Side-chain substitutions in a nanobody designed against a bacterial YCII-related domain-containing protein

The site on this bacterial YCII-related domain-containing protein posed a mixed chemical problem. A binder had to cover a helical surface rich in alanine, valine, proline and threonine while also meeting a neighboring strand bearing both arginines and glutamates. Nonpolar surface, exposed backbone and charges of both signs thus lay within one footprint. The binder was a nanobody (VHH), and residues were numbered sequentially along each chain rather than by an antibody scheme.

Target sequence: MQFLIIAHDGTDEGALERRMAVREPHIIGARAMKAAGTMIVGGAILDDDGRMIGSSCIVEMPDRAAVDAWLASDPYVTAGVWREIEVRPFRCAQLD

Starting binder sequence: QVQLVETGGGLVQPGGSLRLSCTASGFTFSNSLMYWVRQAPGKGLEWLSGINNDGSFTSYARSVKGRFTISRDNAKNTLYLQMNSLQPDDTAVYFCVKLIRTGSFYRLGDYWGQGTQVTVSS

Folding the sequences together gives this model.
């Protein structure tokens, strides 16, 4: 089952620094998920100036409990980078 | 009712140590992501550290990494922050914070307690 994740960083002055401080371990985890087939696509949400202000991804997981377990371990969640996270069931279009 | 009660603050000299505690009630503590934040006089909130539900994953802000240690005791519903090598710019009110799931959303910072004052002065 696929899930759409839309996450927004904090809006405080330290938000970008906080994201950059743990970005490396976050990306290592995302690459592992991509290799395992659980990360379909992911990326940073940018403001008009190209600054990272959030993230969005589509993941393939058995159920919502699996998504919750992943979020509990992700550096962007435990380090407080993502201040608001929306999780929705999702269906990717087949676009060969 | 969710309650978070911070204790262990106080006055300490530079280089000193304090251990903060946060006692939780009104929710299943062992299923919750927990965080420490602080607010210095006249400043906004600063995120310091986070810990996952079983304590297997922790994270720290650059300003405190190597000096502060987050931990939890799920049997006692208690979150801890060990603070070493304290400096005057660590002076702040310290709060524990819970990540809250409401439906399809997770939001950080919607609930915290009264906080505990830490003052570092020579």
């Amino acid at each position: 089952m696929q899930f759409l994740i839309i996450a927004h960083d904090g809006t405080d002055e330290g938000a970008l620094e906080r994201r950059m401080a743990v970005r490396e371990p976050h990306i290592i985890g995302a690459r592992a998920m991509k290799a395992a087939g659980t990360m379909i696509v992911g990326g940073a949400i940018l403001d008009d100036d190209g600054r990272m202000i959030g993230s969005s991804c589509i993941v393939e997981m058995p159920d919502r409990a699996a998504v919750d377990a992943w979020l509990a371990s992700d550096p962007y969640v435990t380090a407080g980078v993502w201040r608001e996270i929306e999780v929705r069931p999702f269906r990717c279009a087949q676009l060969d | 009712q969710v309650q978070l009660v911070e204790t262990g603050g106080g006055l300490v000299q530079p280089g000193g140590s304090l251990r903060l505690s946060c006692t939780a009630s009104g929710f299943t503590f062992s299923n919750s992501l927990m965080y420490w934040v602080r607010q210095a006089p006249g400043k906004g909130l600063e995120w310091l550290s986070g810990i996952n539900n079983d304590g297997s994953f922790t994270s720290y802000a650059r300003s405190v990494k190597g000096r502060f240690t987050i931990s939890r005791d799920n049997a006692k519903n208690t979150l801890y922050l060990q603070m070493n090598s304290l400096q005057p710019d660590d002076t702040a009110v310290y709060f524990c914070v819970k990540l809250i799931r409401t439906g399809s959303f997770y939001r950080l910072g919607d609930y915290w307690g009264q906080g505990t004052q830490v003052t570092v002065s020579s």

In the starting model, the binder's CDR1 and CDR2 loops and nearby framework faced mainly the target's helices, while CDR3 ran along the target strand from Arg83 to Arg88. Each round compared one substitution with the baseline, the best design up to that point. Nothing was measured in a laboratory; all structures and effects were computed predictions.

Round 1. When Tyr106 to Arg was applied in CDR3, predicted binding weakened sharply. The tyrosine had hydrogen-bonded to target Asp68, rested against Leu71, Ile85 and Val87, and paired its backbone with that of Ile85. The arginine variant could not be placed reliably, so its contacts were unknown. A flexible cation was probably a poor replacement for a ring lying among aliphatic side chains, and the baseline was kept.

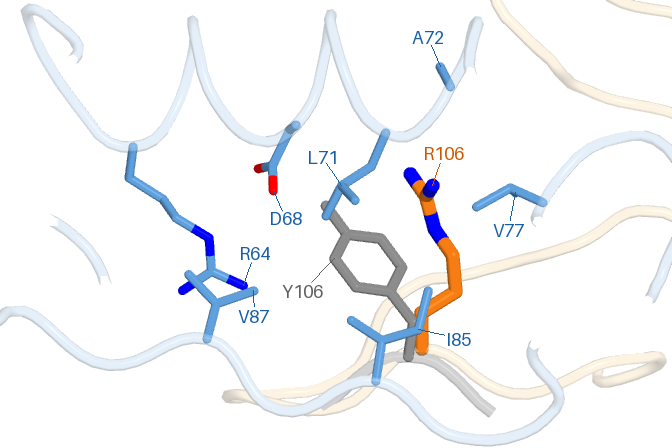
Binder Tyr106 (gray) to Arg (orange), with target residues in blue, including Asp68, Leu71, Ile85 and Val87. Dashes in these pictures mark polar contacts in a single prediction; the description keeps to bonds found in a majority of the models.

Round 2. When the binder carried Leu33 to Ala in CDR1, its predicted affinity rose greatly. Leucine had touched target Ala72 and Val77, whereas alanine reached only Ala72. The gains came in CDR2, where binder Asn52 now met target Ser73, and binder Asn53 settled against Ala72 and formed a backbone hydrogen bond with it. The smaller side chain apparently let the neighboring loop approach the helix. This variant became the baseline.

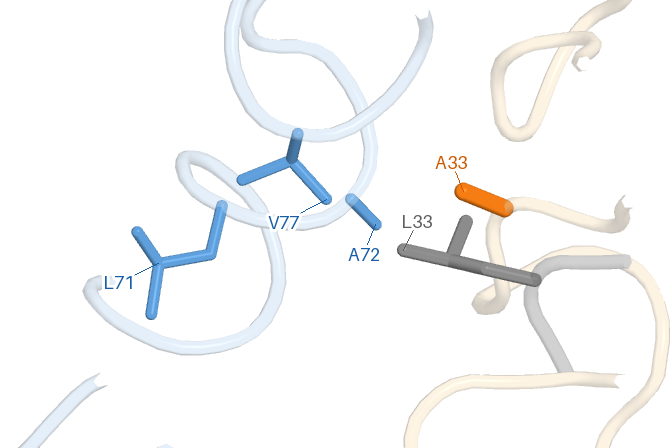
Binder Leu33 to Ala, beside target Leu71, Ala72 and Val77.

Round 3. The CDR2 mutant Asn52 to Thr was classified by the prediction as strongly affinity-reducing. Asparagine had contacted target Ser73 and Thr78, and threonine kept only Thr78. Binder Asn53 also lost its backbone bond to Ala72, and binder Phe57 left Val22 and Thr78. Threonine branches close to the backbone, which may have unseated the loop. Asn52 was retained.

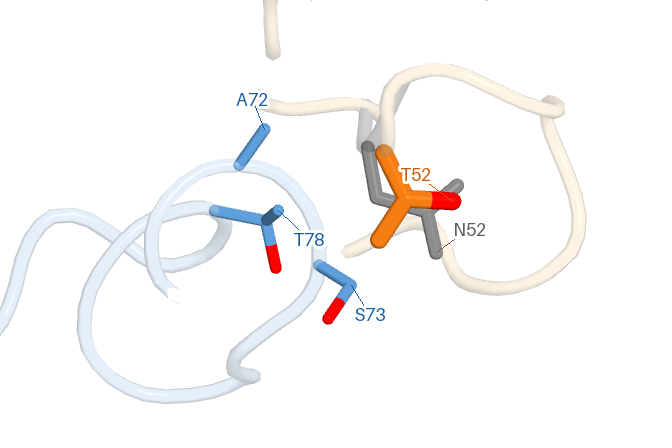
Binder Asn52 to Thr, with target Ala72, Ser73 and Thr78.

Round 4. When the binder took on Tyr106 to Arg, now alongside Ala33, its modelled engagement with the target was severely impaired. In this baseline the tyrosine had hydrogen-bonded to target Asp68 and the Ile85 backbone while lying against Leu71 and Val87. Again no dependable arrangement emerged for the arginine variant. The better fit at the helix evidently could not compensate, and Tyr106 stayed.

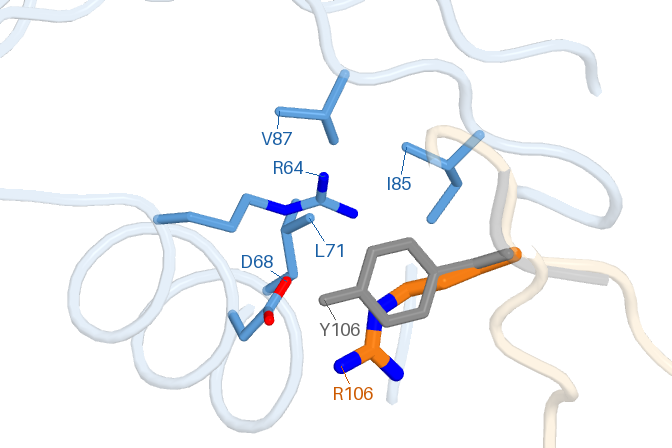
Binder Tyr106 to Arg, among target Arg64, Asp68, Leu71, Ile85 and Val87.

Round 5. Arg107 to Leu in CDR3 seemed to diminish predicted affinity. Both side chains lay against target Glu84, but only arginine could form a salt bridge with it. Because the packing survived, the missing charge pair was the likely cost. The substitution was not carried forward.

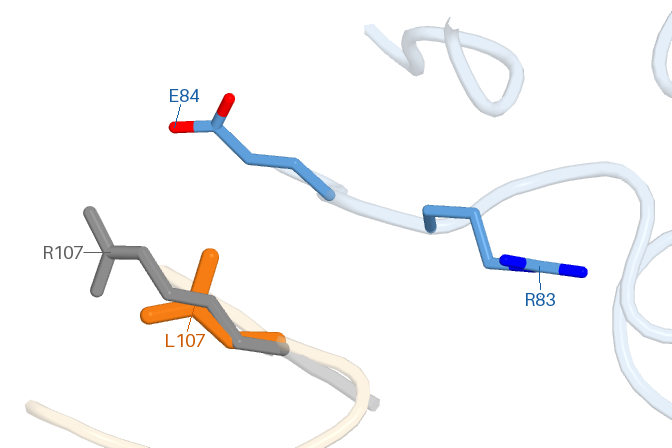
Binder Arg107 to Leu, next to target Arg83 and Glu84.

Round 6. With Arg101 to His in place in CDR3, the binder fell far below the baseline in predicted binding. Arginine had formed a salt bridge with target Asp68 and lain against Arg64 despite their like charges. Histidine only grazed the two. Binder Gly103 gained a hydrogen bond from its backbone to Arg64, while binder Phe105 lost contact with Glu84. A rigid ring may have fitted this polar spot poorly, and Arg101 was kept.

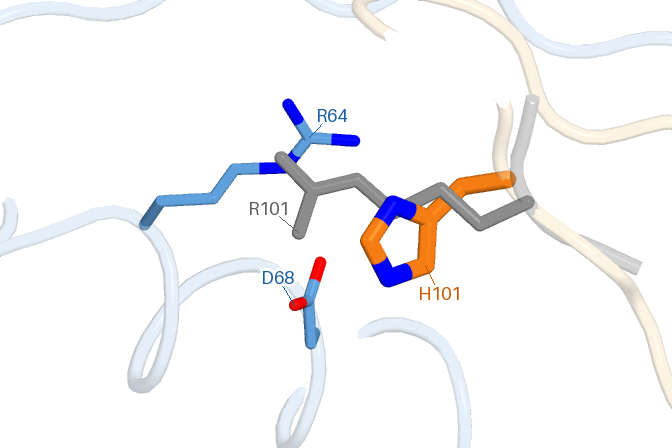
Binder Arg101 to His, with target Arg64 and Asp68.

Round 7. When Ser104 to Gly was applied in CDR3, predicted binding persisted essentially unchanged. The serine's hydrogen bond and packing with target Arg88 disappeared, but the backbone bond to Val87 remained. This suggested that the position contributed mainly through its main chain. The baseline stood.

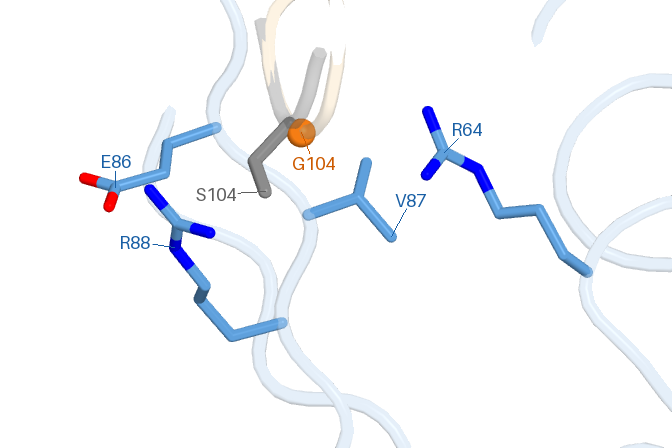
Binder Ser104 to Gly, near target Glu86, Val87 and Arg88.

Round 8. When the binder carried Arg101 to Tyr, its computed affinity fell steeply. Tyrosine touched target Arg64 and hydrogen-bonded to it, while both the like-charge pairing and the salt bridge to Asp68 disappeared. The new bond did not rescue the variant, possibly because a bulky ring was hard to accommodate here. Arginine remained.

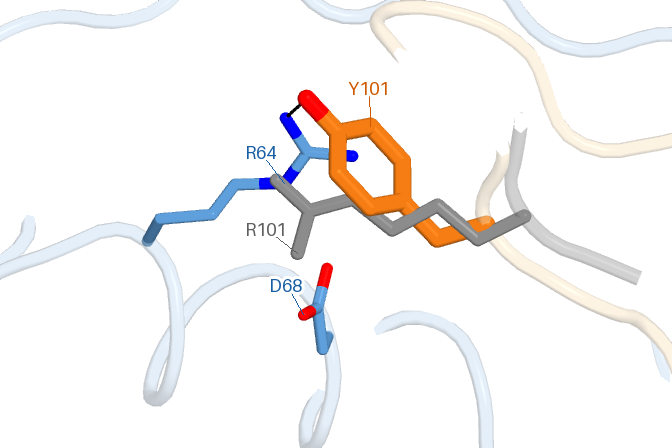
Binder Arg101 to Tyr, beside target Arg64 and Asp68.

Round 9. The CDR1 mutant Ser32 to Asp was classified as affinity-enhancing in the prediction. Serine and aspartate alike made only marginal contact with target Ala72, so the contacts did not explain the gain. Asp32 joined Ala33 in the new baseline.

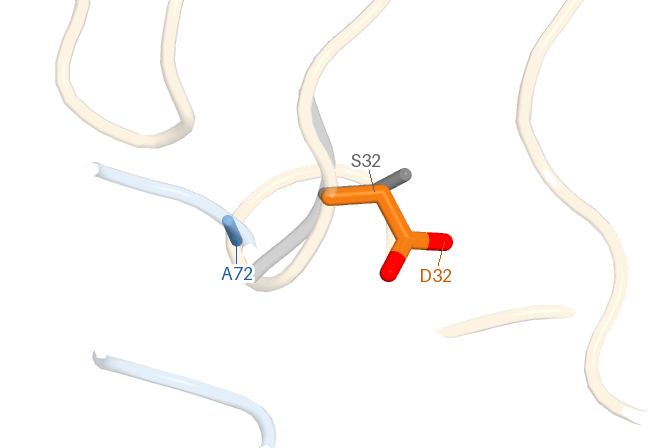
Binder Ser32 to Asp, with target Ala72.

Round 10. When the binder took on Arg101 to Asn, its predicted engagement was preserved. Asparagine gave up the salt bridge to target Asp68, but replaced the like-charge contact with Arg64 by a hydrogen bond. The backbone of binder Gly103 also bonded to Arg64, and binder Ser104 lost its packing against Arg88. The salt bridge thus appeared dispensable when a compact polar residue took over. With no clear gain, the baseline kept Arg101.

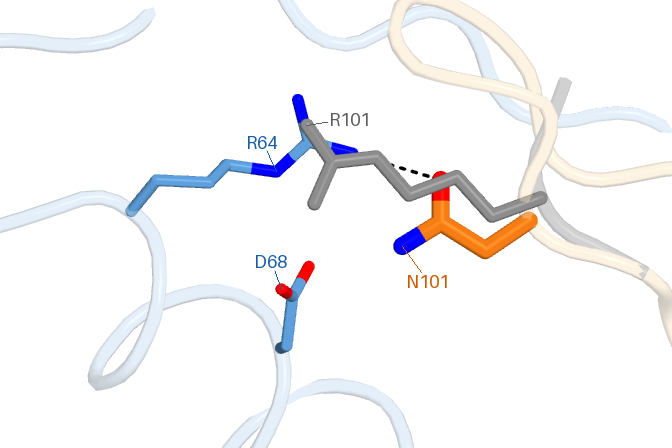
Binder Arg101 to Asn, near target Arg64 and Asp68.

Round 11. Leu99 to Tyr in CDR3 appeared to lower computed affinity. Leucine had only brushed target Val77, Trp82, Arg83 and Ile85. Tyrosine pressed against Val77 and Ile85 and hydrogen-bonded to the Trp82 backbone. However, three binder contacts with the target helix vanished: Ala33 with Ala72, Asn52 with Ser73, and the Asn53 backbone bond to Ala72. The larger residue probably propped the binder away from that helix, and Leu99 was retained.

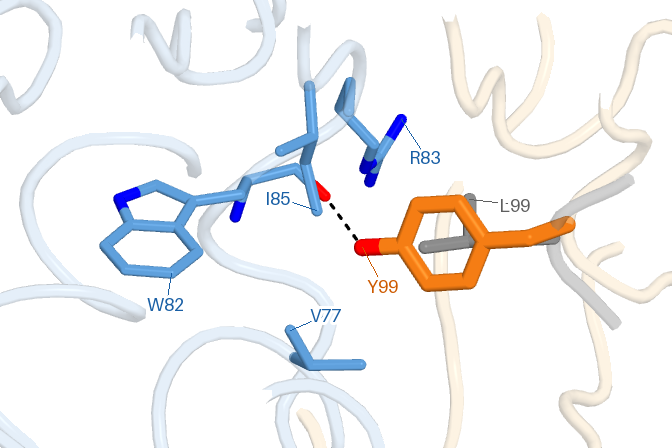
Binder Leu99 to Tyr, among target Val77, Trp82, Arg83 and Ile85.

Round 12. With Tyr35 to Arg in place in CDR1, the binder was predicted to underperform the baseline by a wide margin. Arginine preserved the hydrogen bond to the backbone of target Val77 but lacked the ring's packing against Val77 and Thr78. This uncharged patch seemed to need a broad nonpolar face as well as a hydrogen bond donor. Tyr35 stayed.

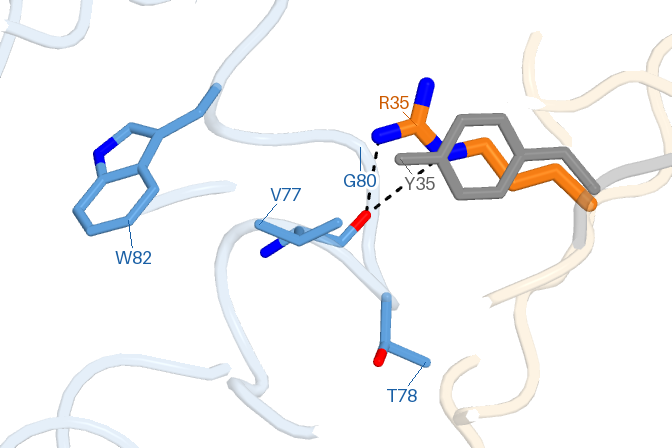
Binder Tyr35 to Arg, with target Val77, Thr78, Gly80 and Trp82.

Round 13. When Phe105 to Arg was applied in CDR3, modelled binding stayed about the same. Phenylalanine had lain across target Glu84 and Glu86. Arginine formed salt bridges with both and still rested on Glu86, while binder Ser104 lost its hydrogen bond to Arg88. The new charge pairs may only have repaid the lost contacts and the cost of shedding water. The baseline was unchanged.

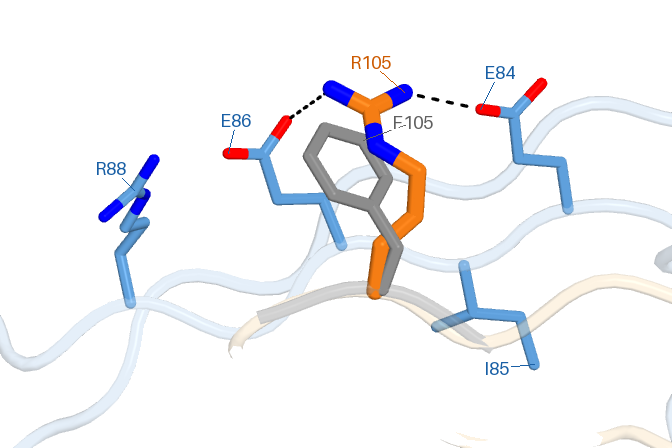
Binder Phe105 to Arg, along target Glu84, Ile85, Glu86 and Arg88.

Round 14. When the binder carried Asn53 to Phe in CDR2, its predicted affinity fell. Asparagine had sat against target Ala72 and shared a backbone hydrogen bond with it, whereas phenylalanine touched Ser73 instead. Binder Asn52 lost Ser73, and binder Phe57 lost Thr78. The ring presumably shifted the loop, illustrating how a side-chain change can cost a main-chain bond. Asn53 was kept.

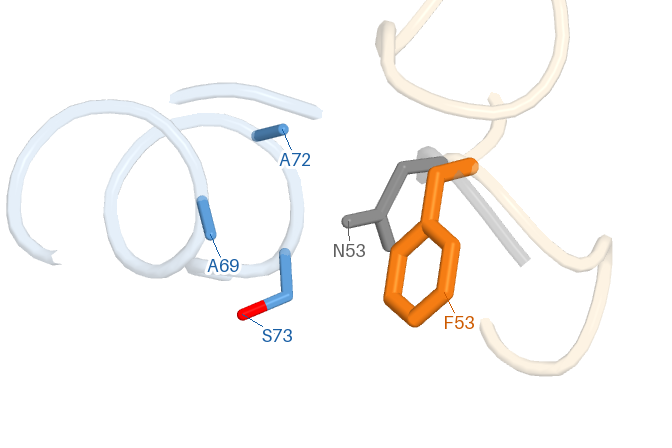
Binder Asn53 to Phe, beside target Ala69, Ala72 and Ser73.

Round 15. The CDR2 mutant Phe57 to Leu was computed to be affinity-reducing. Phenylalanine had spanned target Val22, Pro25, Pro75 and Thr78, but leucine reached only the last two. Binder Ala33, Asn52 and Asn53 also lost the same helix contacts as in round 11. Hydrophobicity alone seemed insufficient without the ring's reach, and Phe57 remained.

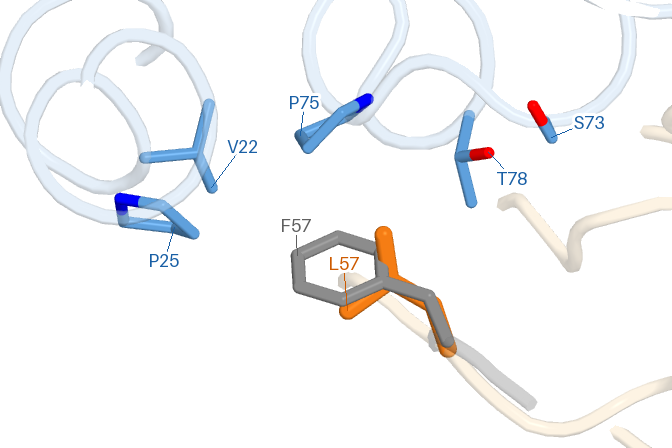
Binder Phe57 to Leu, with target Val22, Pro25, Pro75 and Thr78.

Round 16. When the binder took on Arg101 to Phe, its predicted engagement was heavily impaired. The ring lay against target Asp68, offering a nonpolar face where arginine had supplied a salt bridge. New hydrogen bonds to target Arg64 from binder Tyr106 and the Gly103 backbone did not compensate. All three rings tried here had fared badly while asparagine was tolerated, which pointed to shape more than to lost charge. The baseline stood.

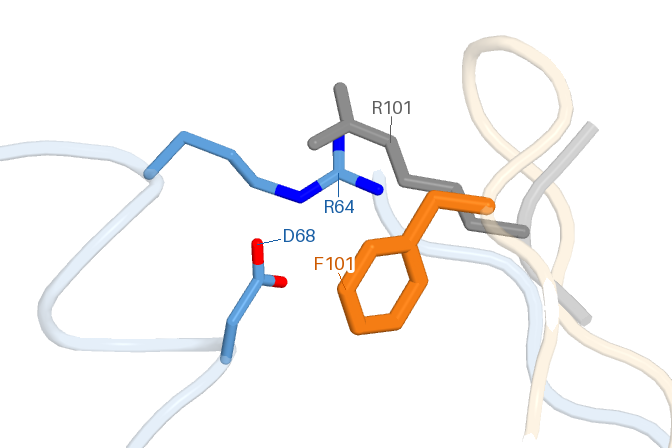
Binder Arg101 to Phe, next to target Arg64 and Asp68.

Round 17. Ser104 to Asp seemed to leave predicted affinity intact. Aspartate kept the backbone bond to target Val87 and the packing against Arg88, and exchanged serine's hydrogen bond to Arg88 for a salt bridge. As with glycine, the side chain apparently mattered little while the backbones stayed paired. Ser104 was retained.

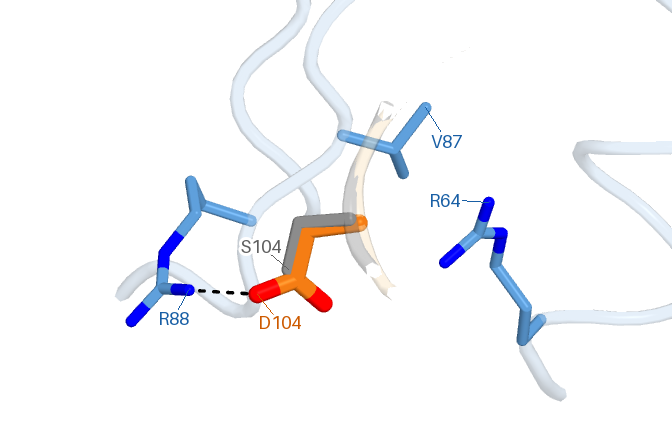
Binder Ser104 to Asp, with target Arg64, Val87 and Arg88.

Round 18. With Gly50 to Leu in place in CDR2, the binder trailed the baseline in predicted binding. Glycine had scarcely reached target Thr78, whereas leucine met Ala79 and Gly80. Binder Tyr35 and Trp47 gained contact with target Arg83, and Trp47 also with Asp12. However, Tyr35 lost both its hydrogen bond and its packing with Val77, and binder Ala33 left Ala72. The added bulk seemed to push the binder into a less favorable position, and Gly50 was kept.

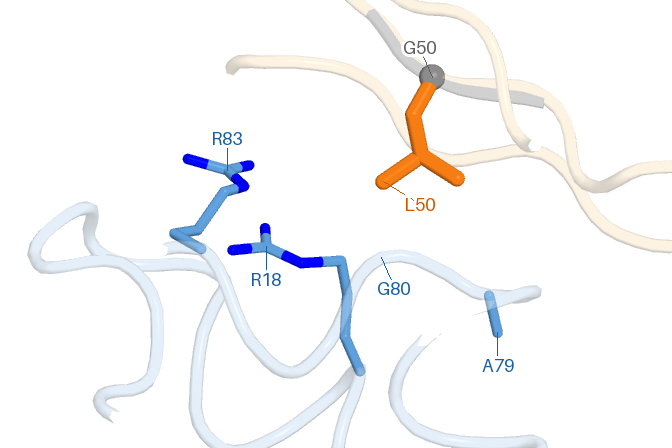
Binder Gly50 to Leu, with the old binder laid onto the new pose, near target Arg18, Ala79, Gly80 and Arg83.

The best design overall carried Leu33 to Ala and Ser32 to Asp. It ranked far above the start in predicted binding, and its interface was modelled with moderate confidence.

Final binder sequence: QVQLVETGGGLVQPGGSLRLSCTASGFTFSNDAMYWVRQAPGKGLEWLSGINNDGSFTSYARSVKGRFTISRDNAKNTLYLQMNSLQPDDTAVYFCVKLIRTGSFYRLGDYWGQGTQVTVSS

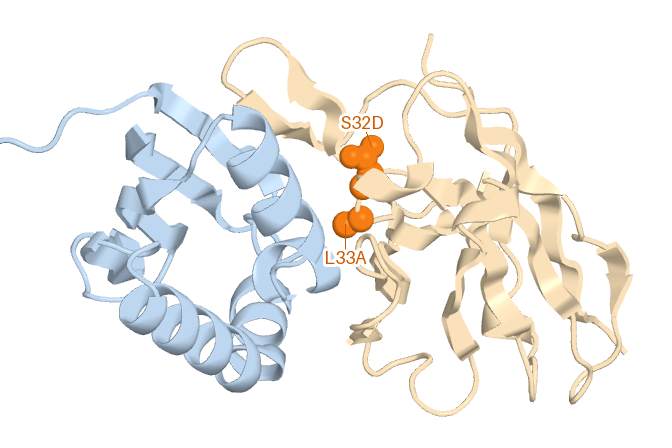
The whole final complex, with the target in pale blue, the binder in pale orange and the side chains that differ from the start as orange spheres.

Taken together, the predictions favored a binder that laid aromatic rings on the target's nonpolar patches: Tyr106 against target Leu71 and Val87, with a hydrogen bond to Asp68; Tyr35 against Val77 and Thr78; and Phe57 across Val22, Pro25, Pro75 and Thr78. Arginine in place of either tyrosine was very costly, and leucine at 57 less so. They also favored a close approach to target Ala72 and Ser73, supported by a small alanine at binder position 33 and asparagines at 52 and 53. Branching at 52 and added bulk at 50, 53 or 99 were disfavored, even where new contacts formed. Aspartate was preferred to serine at 32, for no evident structural reason.

Along the target strand, the favored designs kept CDR3 paired through its backbone, with an arginine at binder position 107 opposite target Glu84. Positions 104 and 105 tolerated the changes tried, but extra salt bridges there brought no predicted gain. At position 101, facing target Arg64 and Asp68, the predictions favored a polar side chain without a ring, either arginine or asparagine, and weighed heavily against histidine, tyrosine and phenylalanine.